# Mutations in a minibinder against a short-chain dehydrogenase/reductase

The target is a short-chain dehydrogenase/reductase (SDR) from the Terrabacteria group.

Target sequence: MGKLVVLITGVLGGIGRATAELFQKNGWYVIGVDLGEVTTPLTEVDLLIRADVSDALAWGNIAHQLSGKVENIVAMVNNAAIQVCKPLVETTPEEWDRVMAVNLRSVYLGVRQLYPLMKSQGGVIVNVSSVHEIATCRLSTE

Starting binder sequence: MTPEEKEAPLRPAMALLMRRFSRESERERKALGSNEKTTFELIPKGKDDNVATYEFKIVTRPIN

Backbone model:
Amino acid sequence: MGKLVVLITGVLGGIGRATAELFQKNGWYVIGVDLGEVTTPLTEVDLLIRADVSDALAWGNIAHQLSGKVENIVAMVNNAAIQVCKPLVETTPEEWDRVMAVNLRSVYLGVRQLYPLMKSQGGVIVNVSSVHEIATCRLSTE
Amino acid sequence: MTPEEKEAPLRPAMALLMRRFSRESERERKALGSNEKTTFELIPKGKDDNVATYEFKIVTRPIN
């Protein structure tokens, strides 16, 4: 039996890296997705894909790349997010749209594109959420 | 594999993650003198025939 495969978005953030480390220590093959550049090796990630999760074309490219490398994805952890550190009435529609694109639409885009790699053998989707994102700007949103 | 069989290895890993984050959050709270506590919860959200969905919820609230 080969390794179980997990894909984690926002993998360079604190929660993302800790999640990747724990899955890898438990014998999983870890695919990480993040927009940021990596200047030092990430030992907790087996395959790192640099992509903007709010970009539908990026997800198409991810799905294509993975179809040649993995037969299935057992777990998808949607962890990528950005923070809004201001009251709703002070948030412009453009800022609101950007938060929705990263925090919500990206989940839809990723699931839509990767579901074929999950449905044939089944799997698990984990959506990471925070109750106090606006009030706790210290928490990472990546 | 059934959905239950694929879920079995996930739950121990997520439990370890919650425990680790709770310890790290508490160390940081004490080091910074914060009056806020962060807790972590894994909530089942639903299941189709082959795919189960969970929310990994992070709650930060004042300590009183």
């Amino acid at each position: 039996m080969g390794k179980l495969v997990v894909l984690i978005t926002g993998v360079l953030g604190g929660i993302g890296r800790a999640t990747a480390e724990l899955f890898q220590k438990n014998g999983w093959y870890v695919i990480g997705v993040d927009l940021g550049e990596v200047t030092t090796p990430l030992t907790e990630v087996d395959l790192l894909i640099r992509a903007d999760v709010s970009d539908a074309l990026a997800w198409g490219n991810i799905a294509h790349q993975l179809s040649g490398k993995v037969e299935n994805i057992v777990a998808m952890v949607n962890n990528a997010a950005i923070q809004v550190c201001k009251p709703l009435v002070e948030t412009t529609p453009e800022e609101w749209d950007r938060v929705m694109a990263v925090n919500l639409r990206s989940v839809y885009l990723g699931v839509r594109q990767l579901y074929p790699l999950m449905k044939s053998q089944g799997g698990v989707i984990v959506n990471v959420s925070s109750v106090h994102e606006i009030a706790t700007c210290r928490l990472s949103t990546e | 594999m059934t959905p239950e069989e694929k879920e079995a290895p996930l739950r121990p890993a997520m439990a370890l993650l919650m425990r680790r984050f709770s310890r790290e959050s508490e160390r940081e709270r004490k080091a910074l003198g914060s009056n806020e506590k962060t807790t972590f919860e894994l909530i089942p959200k639903g299941k189709d025939d082959n795919v189960a969905t969970y929310e990994f919820k992070i709650v930060t609230r004042p300590i009183n």

All structures and binding effects here are model predictions, and experiments might show something different.

1. The first step pairs L10F with N50Q. Binder L10, in helix 1, rests against target F23 and V124, while loop residue N50 touches target G122 and hydrogen-bonds to the backbone of K119 and G123. Against the parent sequence, here the starting binder, the variant ties on predicted affinity and is not kept. F10 additionally reaches target V126, and Q50 keeps the G123 bond but leaves G122 and only touches K119. A gain and a loss may cancel, or neither may matter much.

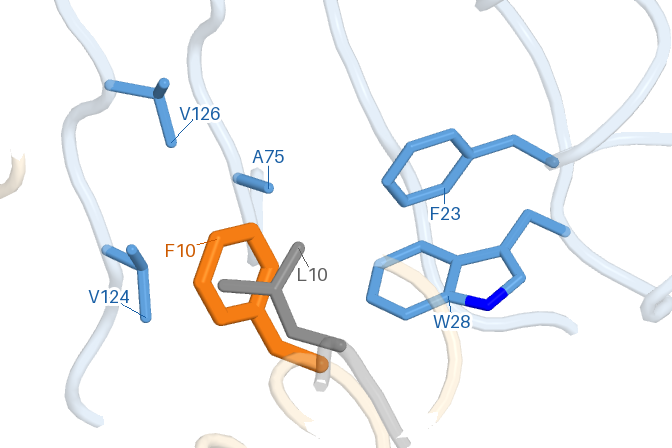
L10F, with the old side chain in gray, the new one in orange, and target F23, W28, A75, V124 and V126 in blue. Here and below, any dashes link polar atoms that lie close in one sampled model; the text counts only contacts that most of the models share.

2. Y54V falls in binder strand 2, where the tyrosine lies against target V124 and pairs through its backbone with I125 and N127. Predicted affinity following Y54V is maintained, and the parent sequence stands. Valine gives up the V124 contact but preserves the pairing, which suggests that the main chain matters more here than the ring.

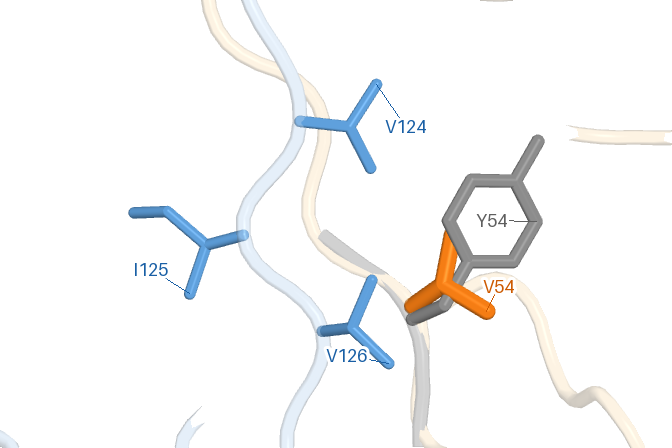
Y54V beside target V124, I125 and V126.

3. The binder is altered by L10A, trimming the leucine that meets target F23 and V124. Its modelled grip stays about as it was, and leucine is retained. Alanine reaches only V124, and binder N50 loses touch with target G122. Apparently the leucine's contact with F23 contributes little.

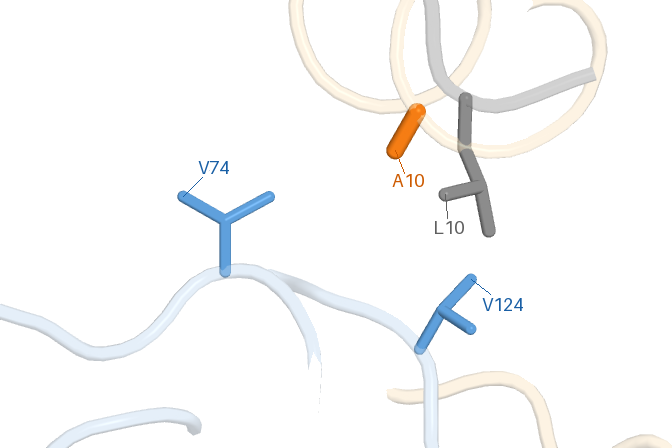
L10A near target V74 and V124, with the old binder superimposed on the new pose.

4. P9E and V59T come together. Binder P9, in helix 1, touches target L4, and V59, in strand 2, just grazes target V131. What the pair does to predicted binding is improve it, and both mutations enter the parent sequence. E9 and T59 keep much the same contacts as their predecessors. Elsewhere, binder P3, K6 and L10 pick up target G122, V74 and V126 respectively, while binder N50 leaves G122. Replacing proline restores a backbone NH and may let the helix seat better, but neither mutation is tested alone, so the credit cannot be assigned.

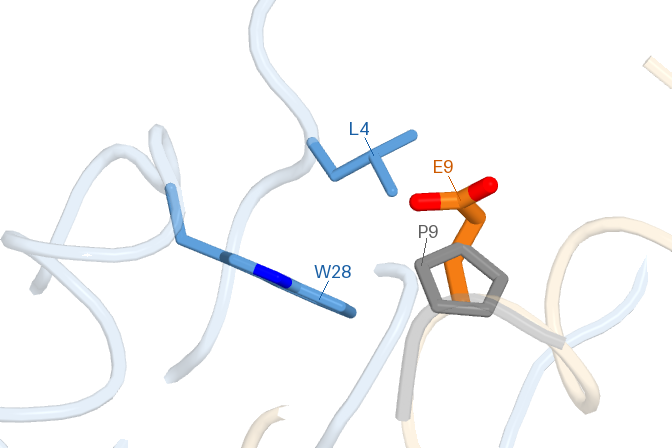
P9E with target L4 and W28.

5. E9R reverses the charge beside target L4, and F56Y adds a hydroxyl to a strand 2 residue that lies against target V128 and pairs with N127 and S129. Basically, the combination pushes predicted binding downward, and it is dropped. Both positions keep their partners, and binder L10 even gains target W28, so the contacts do not explain the loss. A hydroxyl in nonpolar surroundings could be costly, but so could the arginine.

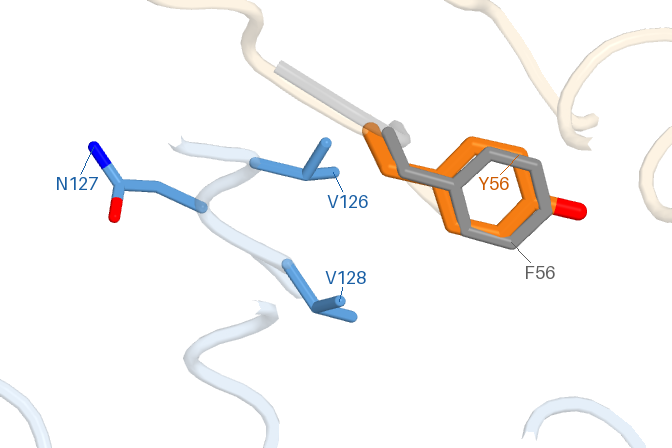
F56Y alongside target V126, N127 and V128.

6. L10I moves the branch point of a side chain that now touches target F23, V124 and V126. Against the parent sequence, the variant comes out level on computed affinity and is set aside. Isoleucine keeps F23 and V124 and exchanges V126 for target W28 and A75. This hydrophobic patch seems to accept several shapes about equally.

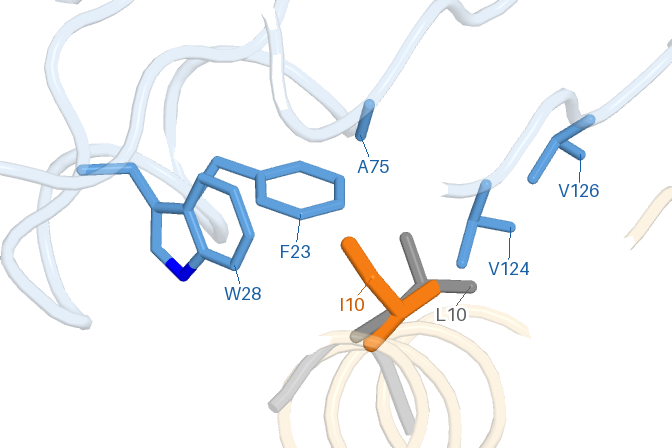
L10I among target F23, W28, A75, V124 and V126.

7. E7Y replaces a helix 1 glutamate that leans on target V124. With the parent sequence as reference, predicted affinity is essentially unchanged, so E7 stays. The tyrosine only brushes V124. Binder K6 and N50 take over from P3 at target G122, and binder L10 shifts from target V126 to W28. The ring appears to reshuffle contacts without burying much of itself.

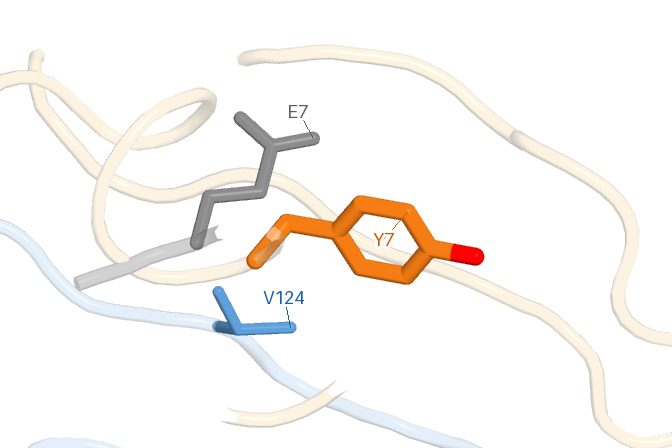
E7Y next to target V124.

8. F56A removes the binder ring that lies against target V128, where the backbone pairs with N127 and S129. The predicted grip is thereby loosened, and F56 is retained. Alanine keeps the pairing and still touches V128. Binder P3, E7 and L10 lose contacts, while L16 and T59 gain them. A methyl group probably covers too little of the target strand, so at this position the side chain seems to count along with the backbone.

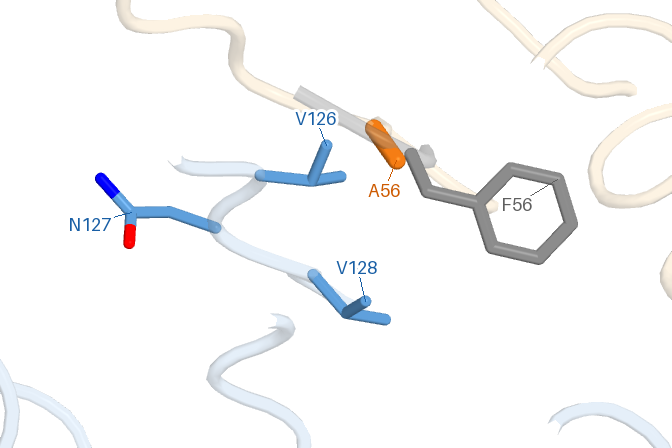
F56A with target V126, N127 and V128.

9. A13I enlarges a helix 1 residue whose only partner is target F23. Relative to the parent sequence, it improves predicted binding by a large margin, and it is carried forward. Isoleucine keeps F23 and extends to target L22, N26 and W28. The likely explanation is that alanine leaves a largely hydrophobic hollow unfilled where the target helix runs into a loop, and a bigger aliphatic side chain occupies it.

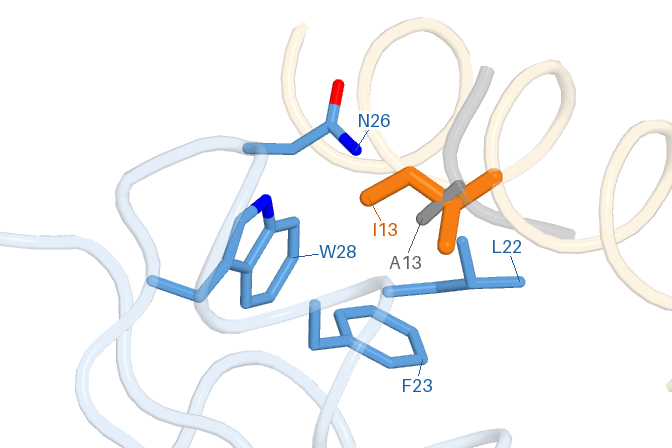
A13I among target L22, F23, N26 and W28.

10. N50L changes a binder loop residue whose contact at this stage is a backbone hydrogen bond with target G123. The mutation pushes computed binding down and is not kept. Leucine holds that bond and touches target K119, and binder K6 gains a bond to the target G122 backbone. However, binder D48 and D49 lose their hydrogen bonds to target Y115, and binder E7 leaves target V124. Since glutamine is tolerated in step 1, albeit alongside L10F, the loop may need a polar residue here to hold its shape.

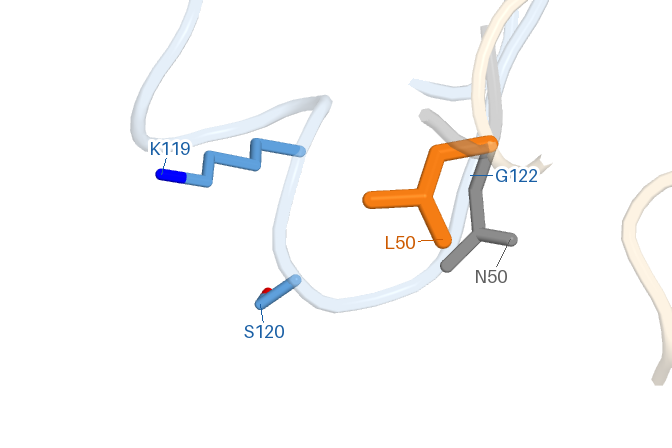
N50L near target K119, S120 and G122.

11. D48L and I58V both affect residues that bind through the main chain: binder D48, in strand 1, to target Y115, and binder I58, in strand 2, to target S129 and V131. The variant ties with the parent sequence on predicted affinity, and neither mutation is adopted. All those hydrogen bonds persist, presumably because they depend little on the side chains.

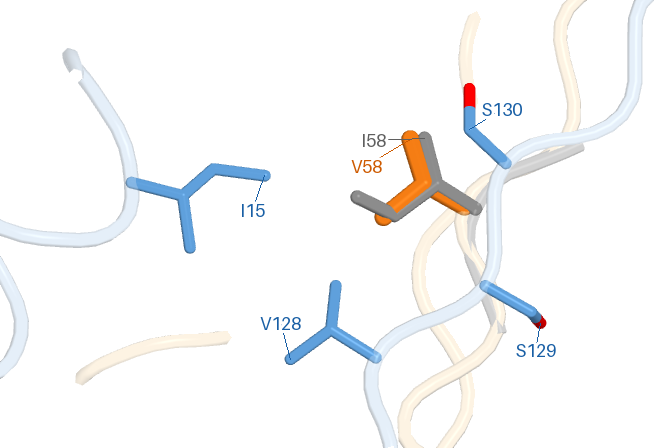
I58V with target I15, V128, S129 and S130.

12. P12R replaces a helix 1 proline that has no consistent partner on the target. Predicted affinity following P12R increases, and the variant becomes the parent sequence. Arginine hydrogen-bonds to target N26, and binder E9 moves from target L4 to W28. The gain could come from the new bond, from a more regular helix once the proline is gone, or from both.

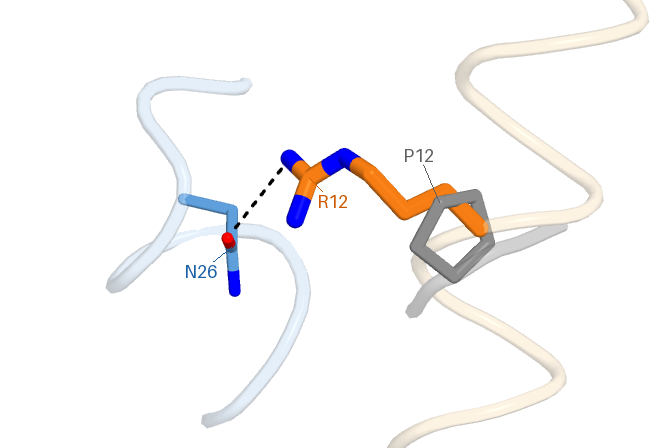
P12R and target N26.

13. The binder is next altered by L10V, shortening the side chain that meets target F23, V124 and V126. Its computed hold is much the same, and L10 remains. Valine touches target W28 and V124, letting go of F23 and V126. As with the other substitutions here, the exact size of the nonpolar residue seems unimportant.

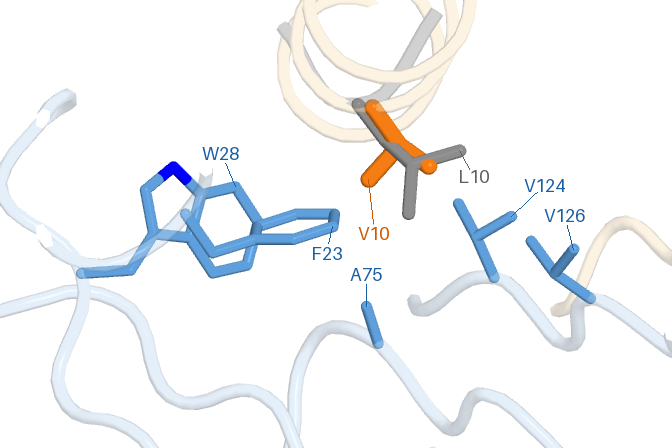
L10V amid target F23, W28, A75, V124 and V126.

14. D48K reverses the charge of the binder residue whose backbone bonds to target Y115. What this does to predicted binding is essentially nothing, and the parent sequence is unchanged. Lysine makes the same bond. With acidic, basic and, in step 11, nonpolar residues all accepted, the side chain probably plays little part.

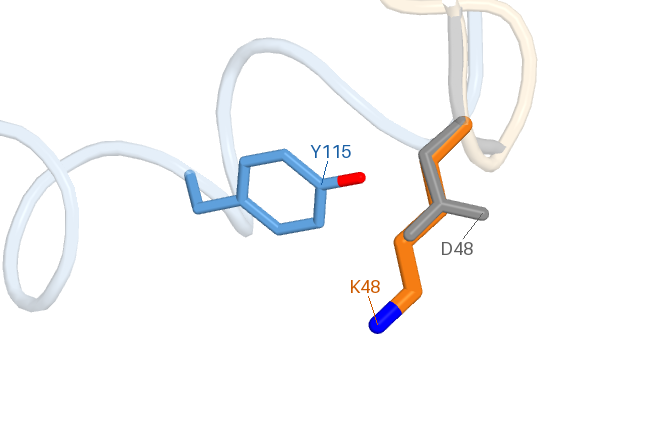
D48K beside target Y115.

15. E9A cuts back the binder glutamate that now rests on target W28. Basically, predicted binding goes nowhere, and E9 is kept. Alanine only skims target L4 and W28, and the bond from binder R12 to target N26 disappears. This suggests that neither the glutamate nor that bond is essential, and makes proline removal a more attractive reading of step 12.

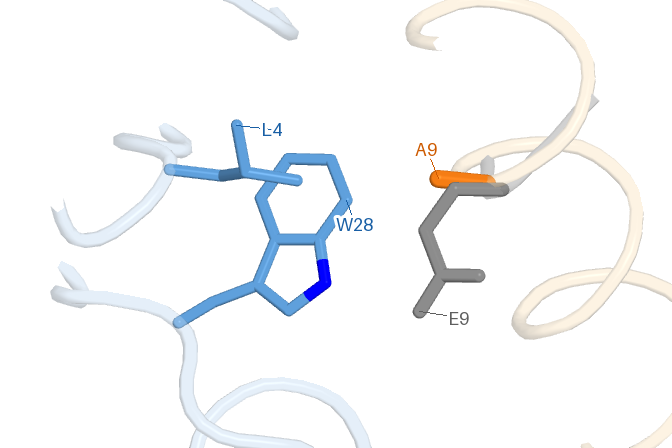
E9A near target L4 and W28.

16. L17Y and R20Y sit further along helix 1, where binder L17 lies against target T19 and L22, and binder R20 forms a salt bridge with target E21. Against the parent sequence, the variant loses on predicted affinity and is discarded. Y17 keeps the leucine's partners, but Y20 finds no lasting contact, and binder F21 comes away from target I15. The missing salt bridge is a plausible cause, though crowding by Y17 could contribute, and the step does not separate them.

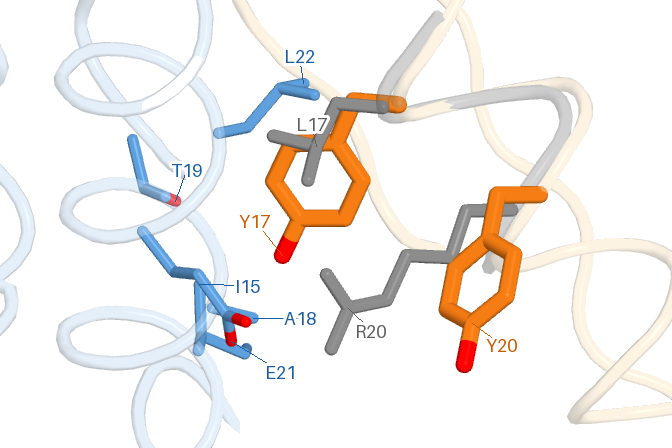
L17Y and R20Y opposite target I15, A18, T19, E21 and L22.

17. E9V puts a branched nonpolar residue in place of the binder glutamate on target W28. Modelled affinity is maintained relative to the parent sequence, which stays as it is. Valine still touches W28, while binder L10 loses target F23 and binder R12 loses its bond to target N26. Position 9 again appears not to need a negative charge.

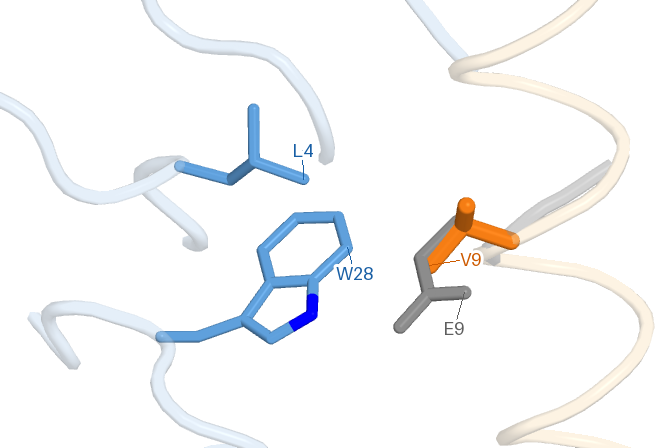
E9V alongside target L4 and W28.

18. I13L swaps in an isomer at the binder position surrounded by target L22, F23, N26 and W28. The predicted grip is left about as it was, and I13 is retained. Leucine reaches the same residues, so sufficient aliphatic bulk probably matters more than where the chain branches.

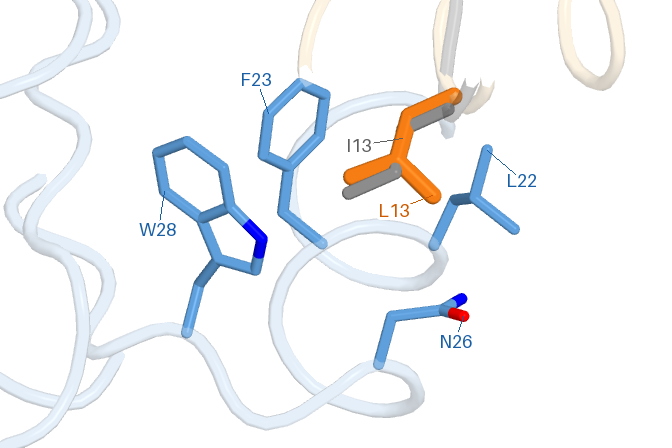
I13L with target L22, F23, N26 and W28.

The best design overall is the parent sequence established in step 12. It carries P9E, P12R, A13I and V59T, and is predicted to bind far better than the starting binder, with a confidently modelled interface.

Final binder sequence: MTPEEKEAELRRIMALLMRRFSRESERERKALGSNEKTTFELIPKGKDDNVATYEFKITTRPIN

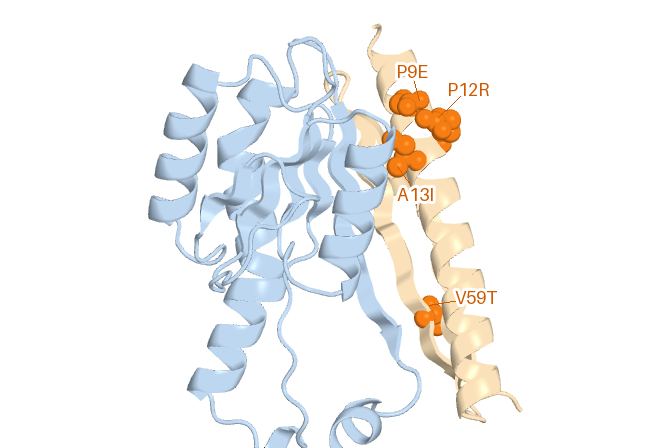
The whole final complex, with the target in pale blue, the binder in pale orange and the side chains that differ from the start as orange spheres.

The predictions favor a binder that lays a helix across the target's hydrophobic surface and pairs a strand along target G123 to E133. On the helix, the clearest preference is for a large aliphatic residue at position 13, isoleucine or leucine, against target L22, F23, N26 and W28. Binder M14, L17 and F21 continue that nonpolar face, and R20 adds a salt bridge to target E21, although none of these is varied alone. Position 10 accepts nonpolar residues of various sizes. Arginine is favored over proline at 12, and glutamate, alanine and valine serve about equally at 9.

Along the strand, the modelled interface relies on backbone hydrogen bonds from binder positions 52, 54, 56, 58 and 60. Valine is tolerated at 54 and 58, whereas 56 does best with phenylalanine over target V128. Just before this strand, position 48 is permissive, and 50 appears to prefer a polar amide.

The predictions argue against alanine at binder positions 13 or 56, leucine at 50, and proline at 12 and possibly 9. They also disfavor the combinations E9R with F56Y and L17Y with R20Y.